# Fitting a nanobody to an acidic face of arsenate reductase

This site on a Bacillaceae arsenate reductase (thioredoxin type) is mostly helical, with acidic side chains set among small nonpolar patches. A binder must cover those patches without burying charges that lack a partner.

Target sequence: MTNNLLYFLSPHHNRSVIAEAWAEKSKLANWSFISSSWDGVMRDPLSIKAMQEVNIDLTTKPTQQLNNVLLEKASCIIAIYDFQNDPVPPLPSRFKNKLVQWNIPAPLKTSIDDIEKWAKYQEVCDTIAVNVKDLEGTLNFTY

Starting nanobody: EVQLVESGGGVVQPGGSLRLSCVASRIIVSSTAMAWYRQTPGNQRDWLATILILGRTNYADSVKGRFTVSRDNAKNTVYLQMNSLRPEDTALYYCRDIWSSYWGQGTLVTVSS

Predicted starting complex, target first:
Amino acid sequence: MTNNLLYFLSPHHNRSVIAEAWAEKSKLANWSFISSSWDGVMRDPLSIKAMQEVNIDLTTKPTQQLNNVLLEKASCIIAIYDFQNDPVPPLPSRFKNKLVQWNIPAPLKTSIDDIEKWAKYQEVCDTIAVNVKDLEGTLNFTY
Amino acid sequence: EVQLVESGGGVVQPGGSLRLSCVASRIIVSSTAMAWYRQTPGNQRDWLATILILGRTNYADSVKGRFTVSRDNAKNTVYLQMNSLRPEDTALYYCRDIWSSYWGQGTLVTVSS
């Protein structure tokens, strides 16, 4: 039996673990999900809190860095980052044909106050949910 | 070229109601978080309410229970329904995409007897 692996990446393992958690709620049969960082590991407490509001507990998910074994095993790799302000994923060119990129900003942009900053954390979680939902259509028909 | 146009302000007595409108161009209000702010002279702009892309809403404590943010995606418009207005609600009101640095002209609300 063949399972497909979907590997989510983001610079610091916040946007990618959010995507992993939403993917686990999806209707993607025969897919497994895992996530890592490519530019250090630091779990943002506000990202944890924002996902808690939608009844998803990120504290159960260990932090981890980019792993070549997982890159080779993955059927699809999704890199989640701000195309203008984040470093690009440091992936060898042999992975480009299975790489999808999502342009999603980090919520730590300058804001008028803490409540606008909080709205940015909530919005990132929701934007990732929409992108994961769109994957159900694409991945179910392609694989 | 104007991207966001606020309207619906005016003079109202304490306890009254107004509905503000924000008509957007060059952005789709359902594809980004939209927020309302207000500013009094000599002060910085204060956040009031946000509506997120999936429909969740958040409110500042000062307006919770009195103000309601909503949107009409077909008209590409965001609304702020303001009830039980008080003199301290007198301000210039703005709407904005929370990721943008753009500010429109705003719409003036005056609450006075």

Numbering runs sequentially along each chain, not by an antibody scheme. All structures and binding outcomes here are computed predictions, not laboratory measurements.

The nanobody starts with its CDR2 loop along the target's Q122 to V130, its CDR3 loop near the target's A119, K120 and E123, and its framework against the target's I112, I115 and E116. Each mutant is made from, and compared with, the best design so far, called the parent sequence. Swaps always refer to the binder.

## 1. L52N, R56I, I98E

In CDR2, L52 packs against the target's Q122 and E123, while R56 forms salt bridges with the target's E53 and D126. In CDR3, I98 rests on the target's A119 and K120.

These mutations are predicted to compromise affinity severely, so the parent sequence stays. No reliable pose emerges. Removing a positive charge and adding a negative one probably suits this acidic surface poorly, though no swap can be singled out.

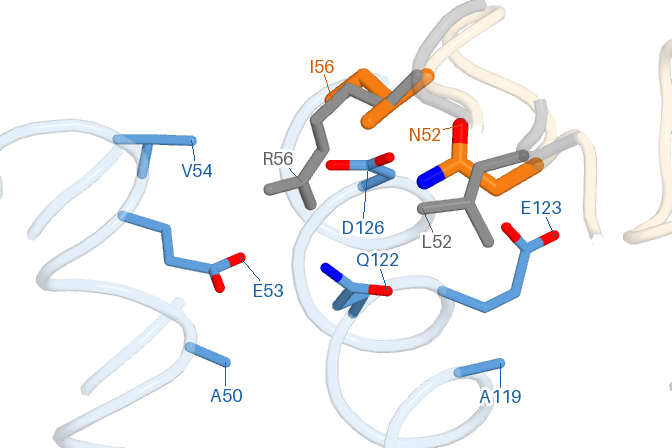
L52N and R56I near the target's E53, Q122, E123 and D126, with the mutant laid onto the parent pose (old side chains gray, new ones orange, target residues blue). Here and below, any dashes link polar atoms that lie close in one sampled model; a bond that most other predictions lack is treated as absent in the text.

## 2. S31R, L54F, I98L

S31 in CDR1 only grazes the target's E123. L54 in CDR2 covers the target's D126 and V130, and I98 meets its A119 and K120.

Given these swaps, the model would expect diminished binding, and they are dropped. R31 pairs with the target's D134, F54 adds its A129, and L98 adds its E116. However, binder I53 loses its backbone hydrogen bond and packing with the target's E123, which may outweigh those additions.

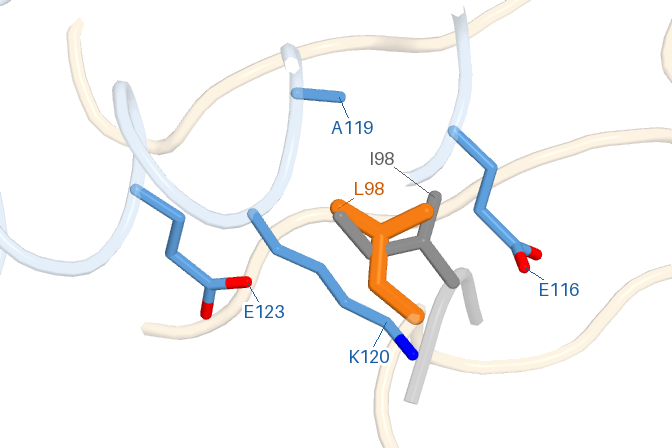
I98L beside the target's E116, A119, K120 and E123.

## 3. R56Y

R56 bridges the target's E53 and D126 and leans on its Q122.

For mutant R56Y, predicted binding is greatly diminished, and arginine stays. The model cannot place the binder with confidence. Tyrosine can pack and donate a hydrogen bond but has no positive charge, so this lone swap suggests that the salt bridges anchor CDR2.

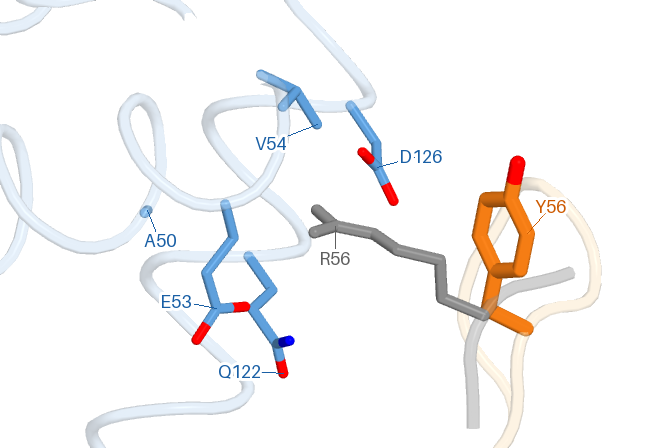
R56Y among the target's E53, Q122 and D126.

## 4. W99Y

W99 in CDR3 lies against the target's P105, P107, K120, E123 and V124.

The W99Y substitution enhances predicted affinity and gives a new parent sequence. The pose shifts: Y99 leaves the prolines, packs on the target's E116, A119, K120 and E123, and hydrogen-bonds to that last glutamate. Binder R96 gains a salt bridge with the target's D113, while binder A33 loses its hold on the target's E123. The benefit may come from the whole rearrangement as much as from the new hydroxyl.

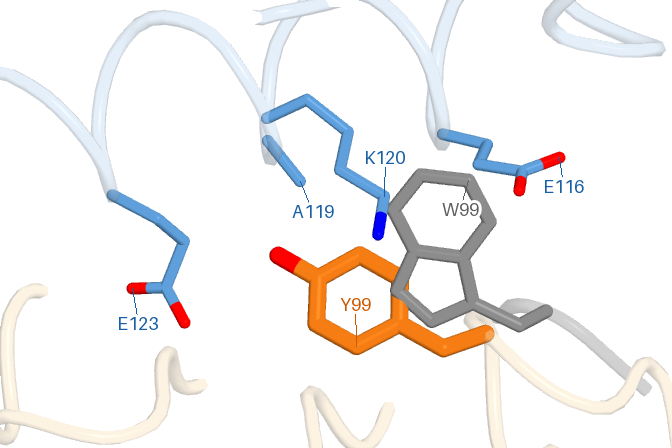
W99Y near the target's E116, A119, K120 and E123, with the old binder laid onto the new pose.

## 5. I98F, Y99W, S101I

Within CDR3, I98 now touches the target's E116, Y99 hydrogen-bonds to its E123, and S101 makes no lasting contact.

Together the mutations boost predicted affinity, and this mutant becomes the parent sequence. The pose shifts again. F98 spreads over the target's E116, A119 and K120, W99 returns to the prolines, and I101 stays clear of the target. Binder A33 regains its backbone hydrogen bond to the target's E123, and framework Y37 bonds to the target's E116, though R96 gives up its new salt bridge. Neighboring rings plausibly cover the surface well, but the swaps share the credit.

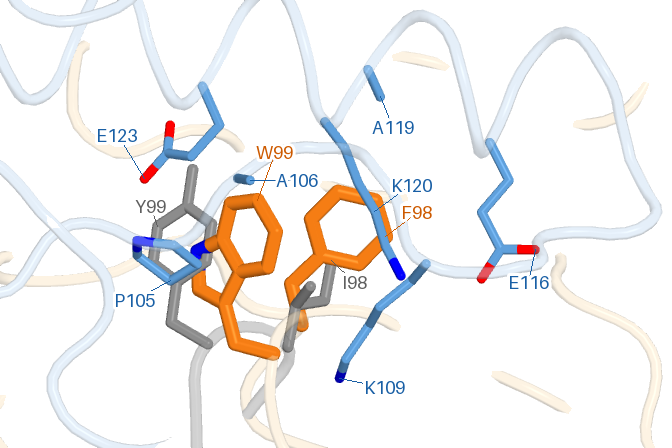
Y99W and I98F near the target's P105, E116, A119, K120 and E123, with the old binder laid onto the new pose.

## 6. A33H, I53E, R56H

A33 in CDR1 and I53 in CDR2 both make backbone hydrogen bonds to the target's E123. R56 pairs with the target's E53 and D126.

Given these changes, the model would expect much weaker binding, so none is kept. It finds no dependable pose. Histidine is shorter than arginine and mostly neutral, and the added glutamate would face acidic neighbors; either could be responsible.

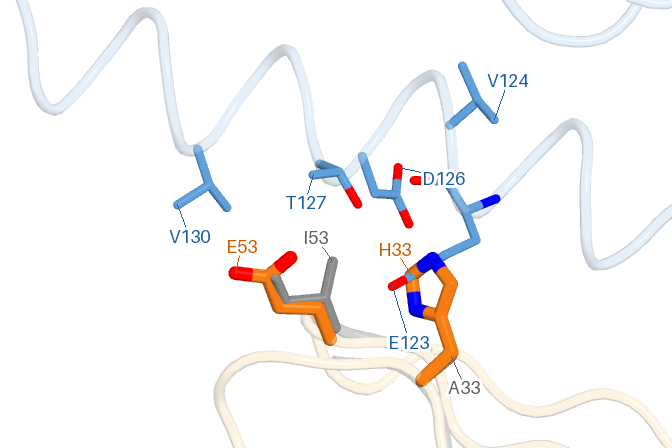
I53E and A33H near the target's E123, D126 and V130, with the mutant laid onto the parent pose.

## 7. T32G, N58L, F98W

T32 in CDR1 brushes the target's E123. N58 in CDR2 touches the target's A119 and hydrogen-bonds to its Q122, and F98 covers its E116, A119 and K120.

This mutant's predicted binding is sharply diminished, leaving the parent sequence in place. G32 remains peripheral, and W98 adds a hydrogen bond to the target's E116. L58 cannot bond to the target's Q122, and binder L52 also loses contact with that glutamine. Loosening CDR2 there may contribute.

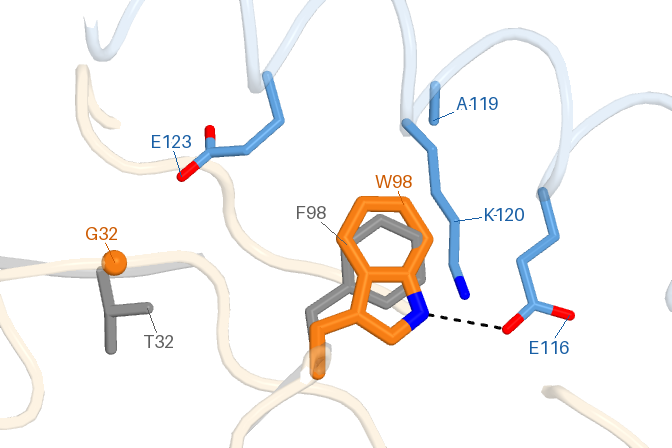
F98W and T32G with the target's E116, A119, K120 and E123.

## 8. N58F, Y59F, F98W

N58 bonds to the target's Q122, its CDR2 neighbor Y59 scarcely reaches the target's I115, and F98 lies across the target's E116, A119 and K120.

The substitutions reduce predicted affinity and are set aside. F59 and W98 touch what their predecessors did, while F58 keeps only the target's A119. Binder R56 picks up a hydrogen bond to the target's Q122 but loses its salt bridge with the target's E53, possibly a poor trade.

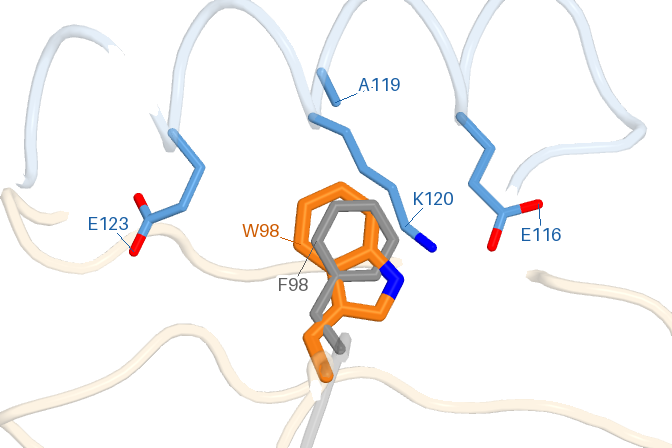
F98W against the target's E116, A119, K120 and E123.

## 9. L52V, L54W, F98R

L52 meets the target's Q122 and E123, L54 its D126 and V130, and F98 its E116, A119 and K120.

These mutations are expected to compromise affinity heavily and are not retained. No convincing pose forms. Arginine might seem suited to the nearby glutamates, but it would also approach the target's K120. The resized CDR2 side chains could equally be at fault.

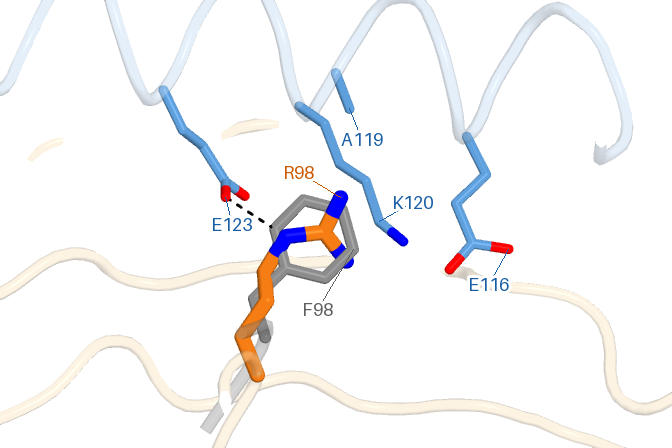
F98R near the target's E116, A119, K120 and E123.

## 10. F98W

F98 packs on the target's E116, A119 and K120.

Given F98W alone, the model would expect greatly diminished binding, so phenylalanine stays. W98 touches the same residues, and the contacts do not explain the drop. The larger ring may fit less comfortably. This swap could account for much of the loss in mutants 7 and 8, although the milder result in mutant 8 suggests that context matters.

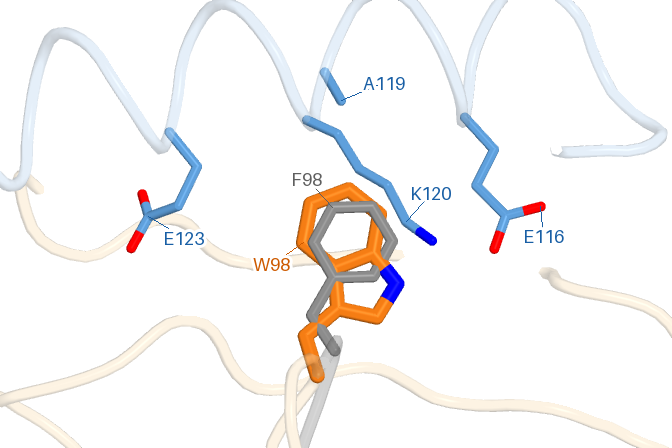
F98W on its own, beside the target's E116, A119, K120 and E123.

## 11. I53P, L54R, Y59H

I53 hydrogen-bonds through its backbone to the target's E123 and, with L54, covers the target's D126 and V130. Y59 lies just within reach of the target's I115.

For this mutant, modelled binding is far weaker, and the parent sequence stands. Its pose is uncertain. Proline lacks the backbone NH needed to bond to a carboxylate, and arginine would put charge against a valine, but these possible costs cannot be separated.

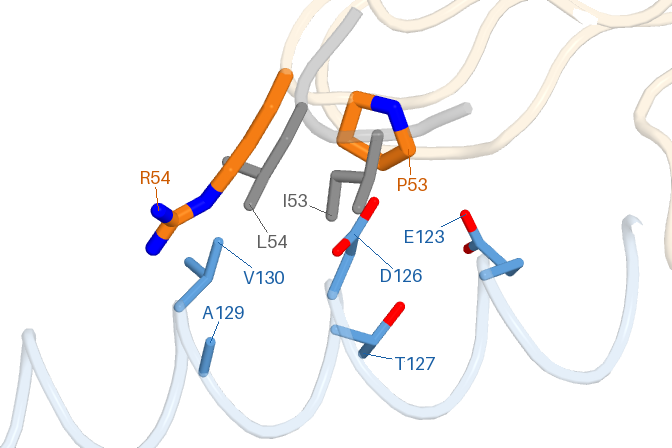
I53P and L54R beside the target's E123, D126 and V130.

## 12. L52S, R56F, N58D

L52, R56 and N58 all contact the target's Q122, and R56 also pairs with its E53 and D126.

The substitutions strongly reduce predicted affinity and are discarded. The model settles on no trustworthy pose. As in mutant 3, a ring replaces the arginine, which may be enough; the added aspartate could worsen the charge mismatch.

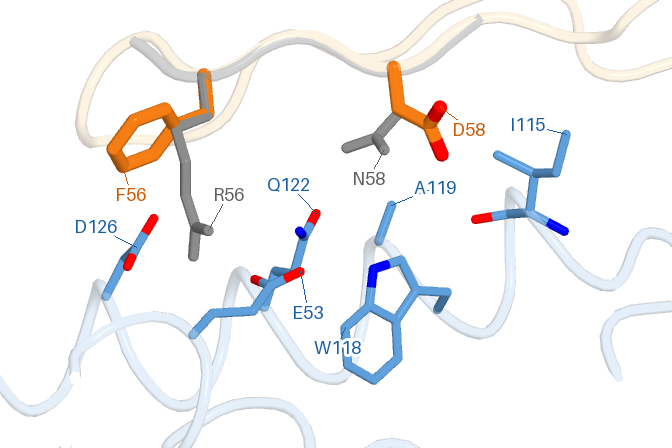
R56F and N58D near the target's E53, A119, Q122 and D126, with the mutant laid onto the parent pose.

## 13. A33D, N58Y, F98L

A33 sits against the target's E123, N58 bonds to its Q122, and F98 covers its E116, A119 and K120.

These mutations badly compromise predicted affinity, so the parent sequence is unchanged. No pose is well supported. An aspartate beside the target's E123 would probably be repelled, though the other swaps may matter too.

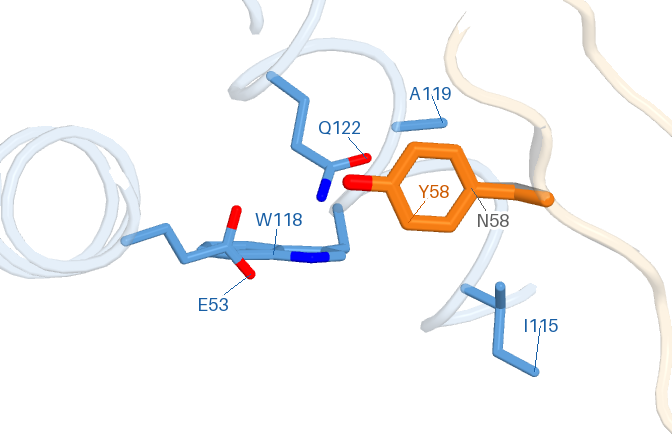
N58Y near the target's I115, A119 and Q122, with the mutant laid onto the parent pose.

## 14. F98D

F98 lies over the target's A119, between its E116 and K120.

Given F98D, the model would expect much poorer binding, and the swap is dropped. The binder cannot be positioned reliably. Aspartate likely sacrifices nonpolar coverage and brings negative charge near the target's E116, costs that the nearby lysine apparently cannot offset.

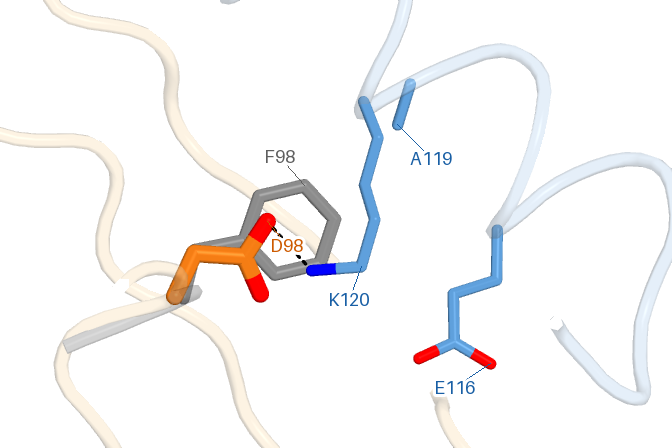
F98D beside the target's E116, A119 and K120.

## 15. L52H

L52 rests on the target's Q122 and E123.

For mutant L52H, predicted binding is roughly preserved, and the parent sequence keeps leucine. H52 retains that packing, reaches the target's A119 and hydrogen-bonds to its E123. Binder R56 also bonds to the backbone of the target's Q122. The new bonds may only repay the cost of removing water from polar groups.

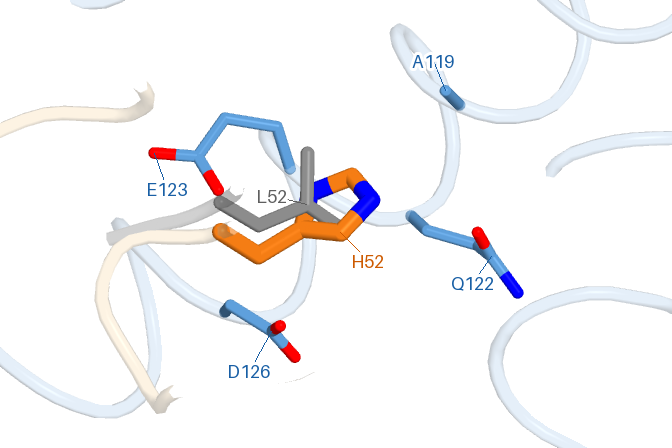
L52H among the target's A119, Q122, E123 and D126.

## 16. L52N, I53A, F98H

L52 touches the target's Q122 and E123, I53 its E123, D126 and V130, and F98 its E116, A119 and K120.

The substitutions greatly reduce predicted affinity and are not carried forward. N52 hydrogen-bonds to the target's D126, and H98 to its E116 and E123. Yet A53 makes no lasting contact, and H98 leaves the target's A119. Added polar bonds seem unable to replace the lost packing and backbone bond.

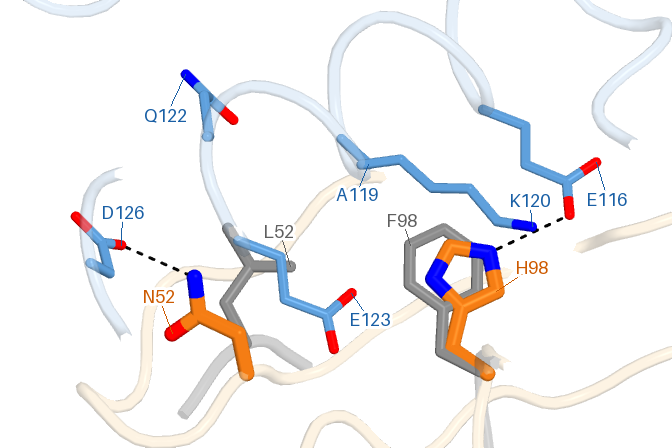
F98H and L52N near the target's E116, K120, E123 and D126.

## 17. I28P, F98I, S100D

Neither I28 in CDR1 nor S100 in CDR3 steadily touches the target, while F98 covers the target's E116, A119 and K120.

These mutations are predicted to compromise affinity severely, so the parent sequence remains. P28 and D100 stay out of contact, and I98 misses the target's E116. Binder R96 gains a salt bridge with that glutamate, but framework W47 loses the target's D113 and E116. Reduced coverage may matter, as may altered loop shape or charge.

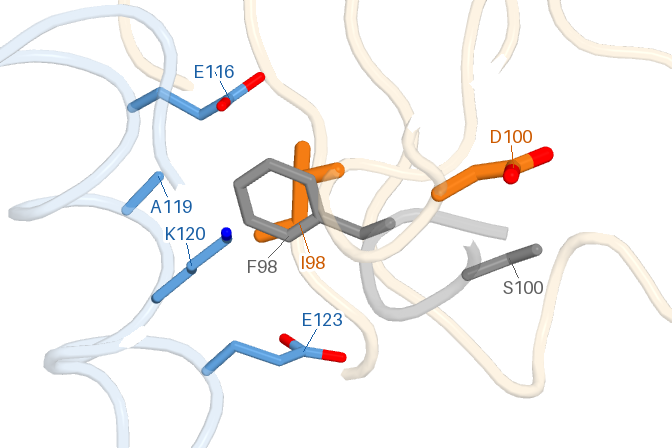
F98I and S100D with the target's E116, A119, K120 and E123.

## What this target asks of a binder

The best design is mutant 5, which differs from the start by I98F and S101I. It has a confidently modelled interface and is predicted to bind far better than the starting nanobody.

Final sequence: EVQLVESGGGVVQPGGSLRLSCVASRIIVSSTAMAWYRQTPGNQRDWLATILILGRTNYADSVKGRFTVSRDNAKNTVYLQMNSLRPEDTALYYCRDFWSIYWGQGTLVTVSS

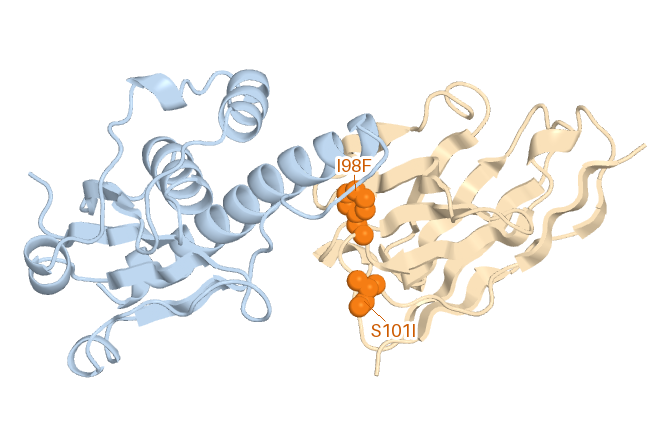
The final complex, with the target pale blue, the binder pale orange and side chains that differ from the start as orange spheres.

The predictions favor arginine at binder position 56, paired with the target's E53 and D126; every mutant that replaces it loses a reliable pose. At 98 they favor phenylalanine across the target's E116, A119 and K120, where tryptophan and aspartate each do much worse. W99 beside it reaches the target's prolines, although tyrosine is preferred there in the starting background. Position 52 accepts leucine or histidine.

Evidence elsewhere comes from combined swaps and is less certain. It favors keeping A33 and I53 with their backbones bonded to the target's E123, nonpolar I53 and L54 over the target's V130, and N58 bonded to the target's Q122. The framework contacts of Y37 and W47 are untested.

The predictions argue against adding acidic side chains on this face, disturbing the backbone bonds to the target's E123, or trading close packing for extra hydrogen bonds.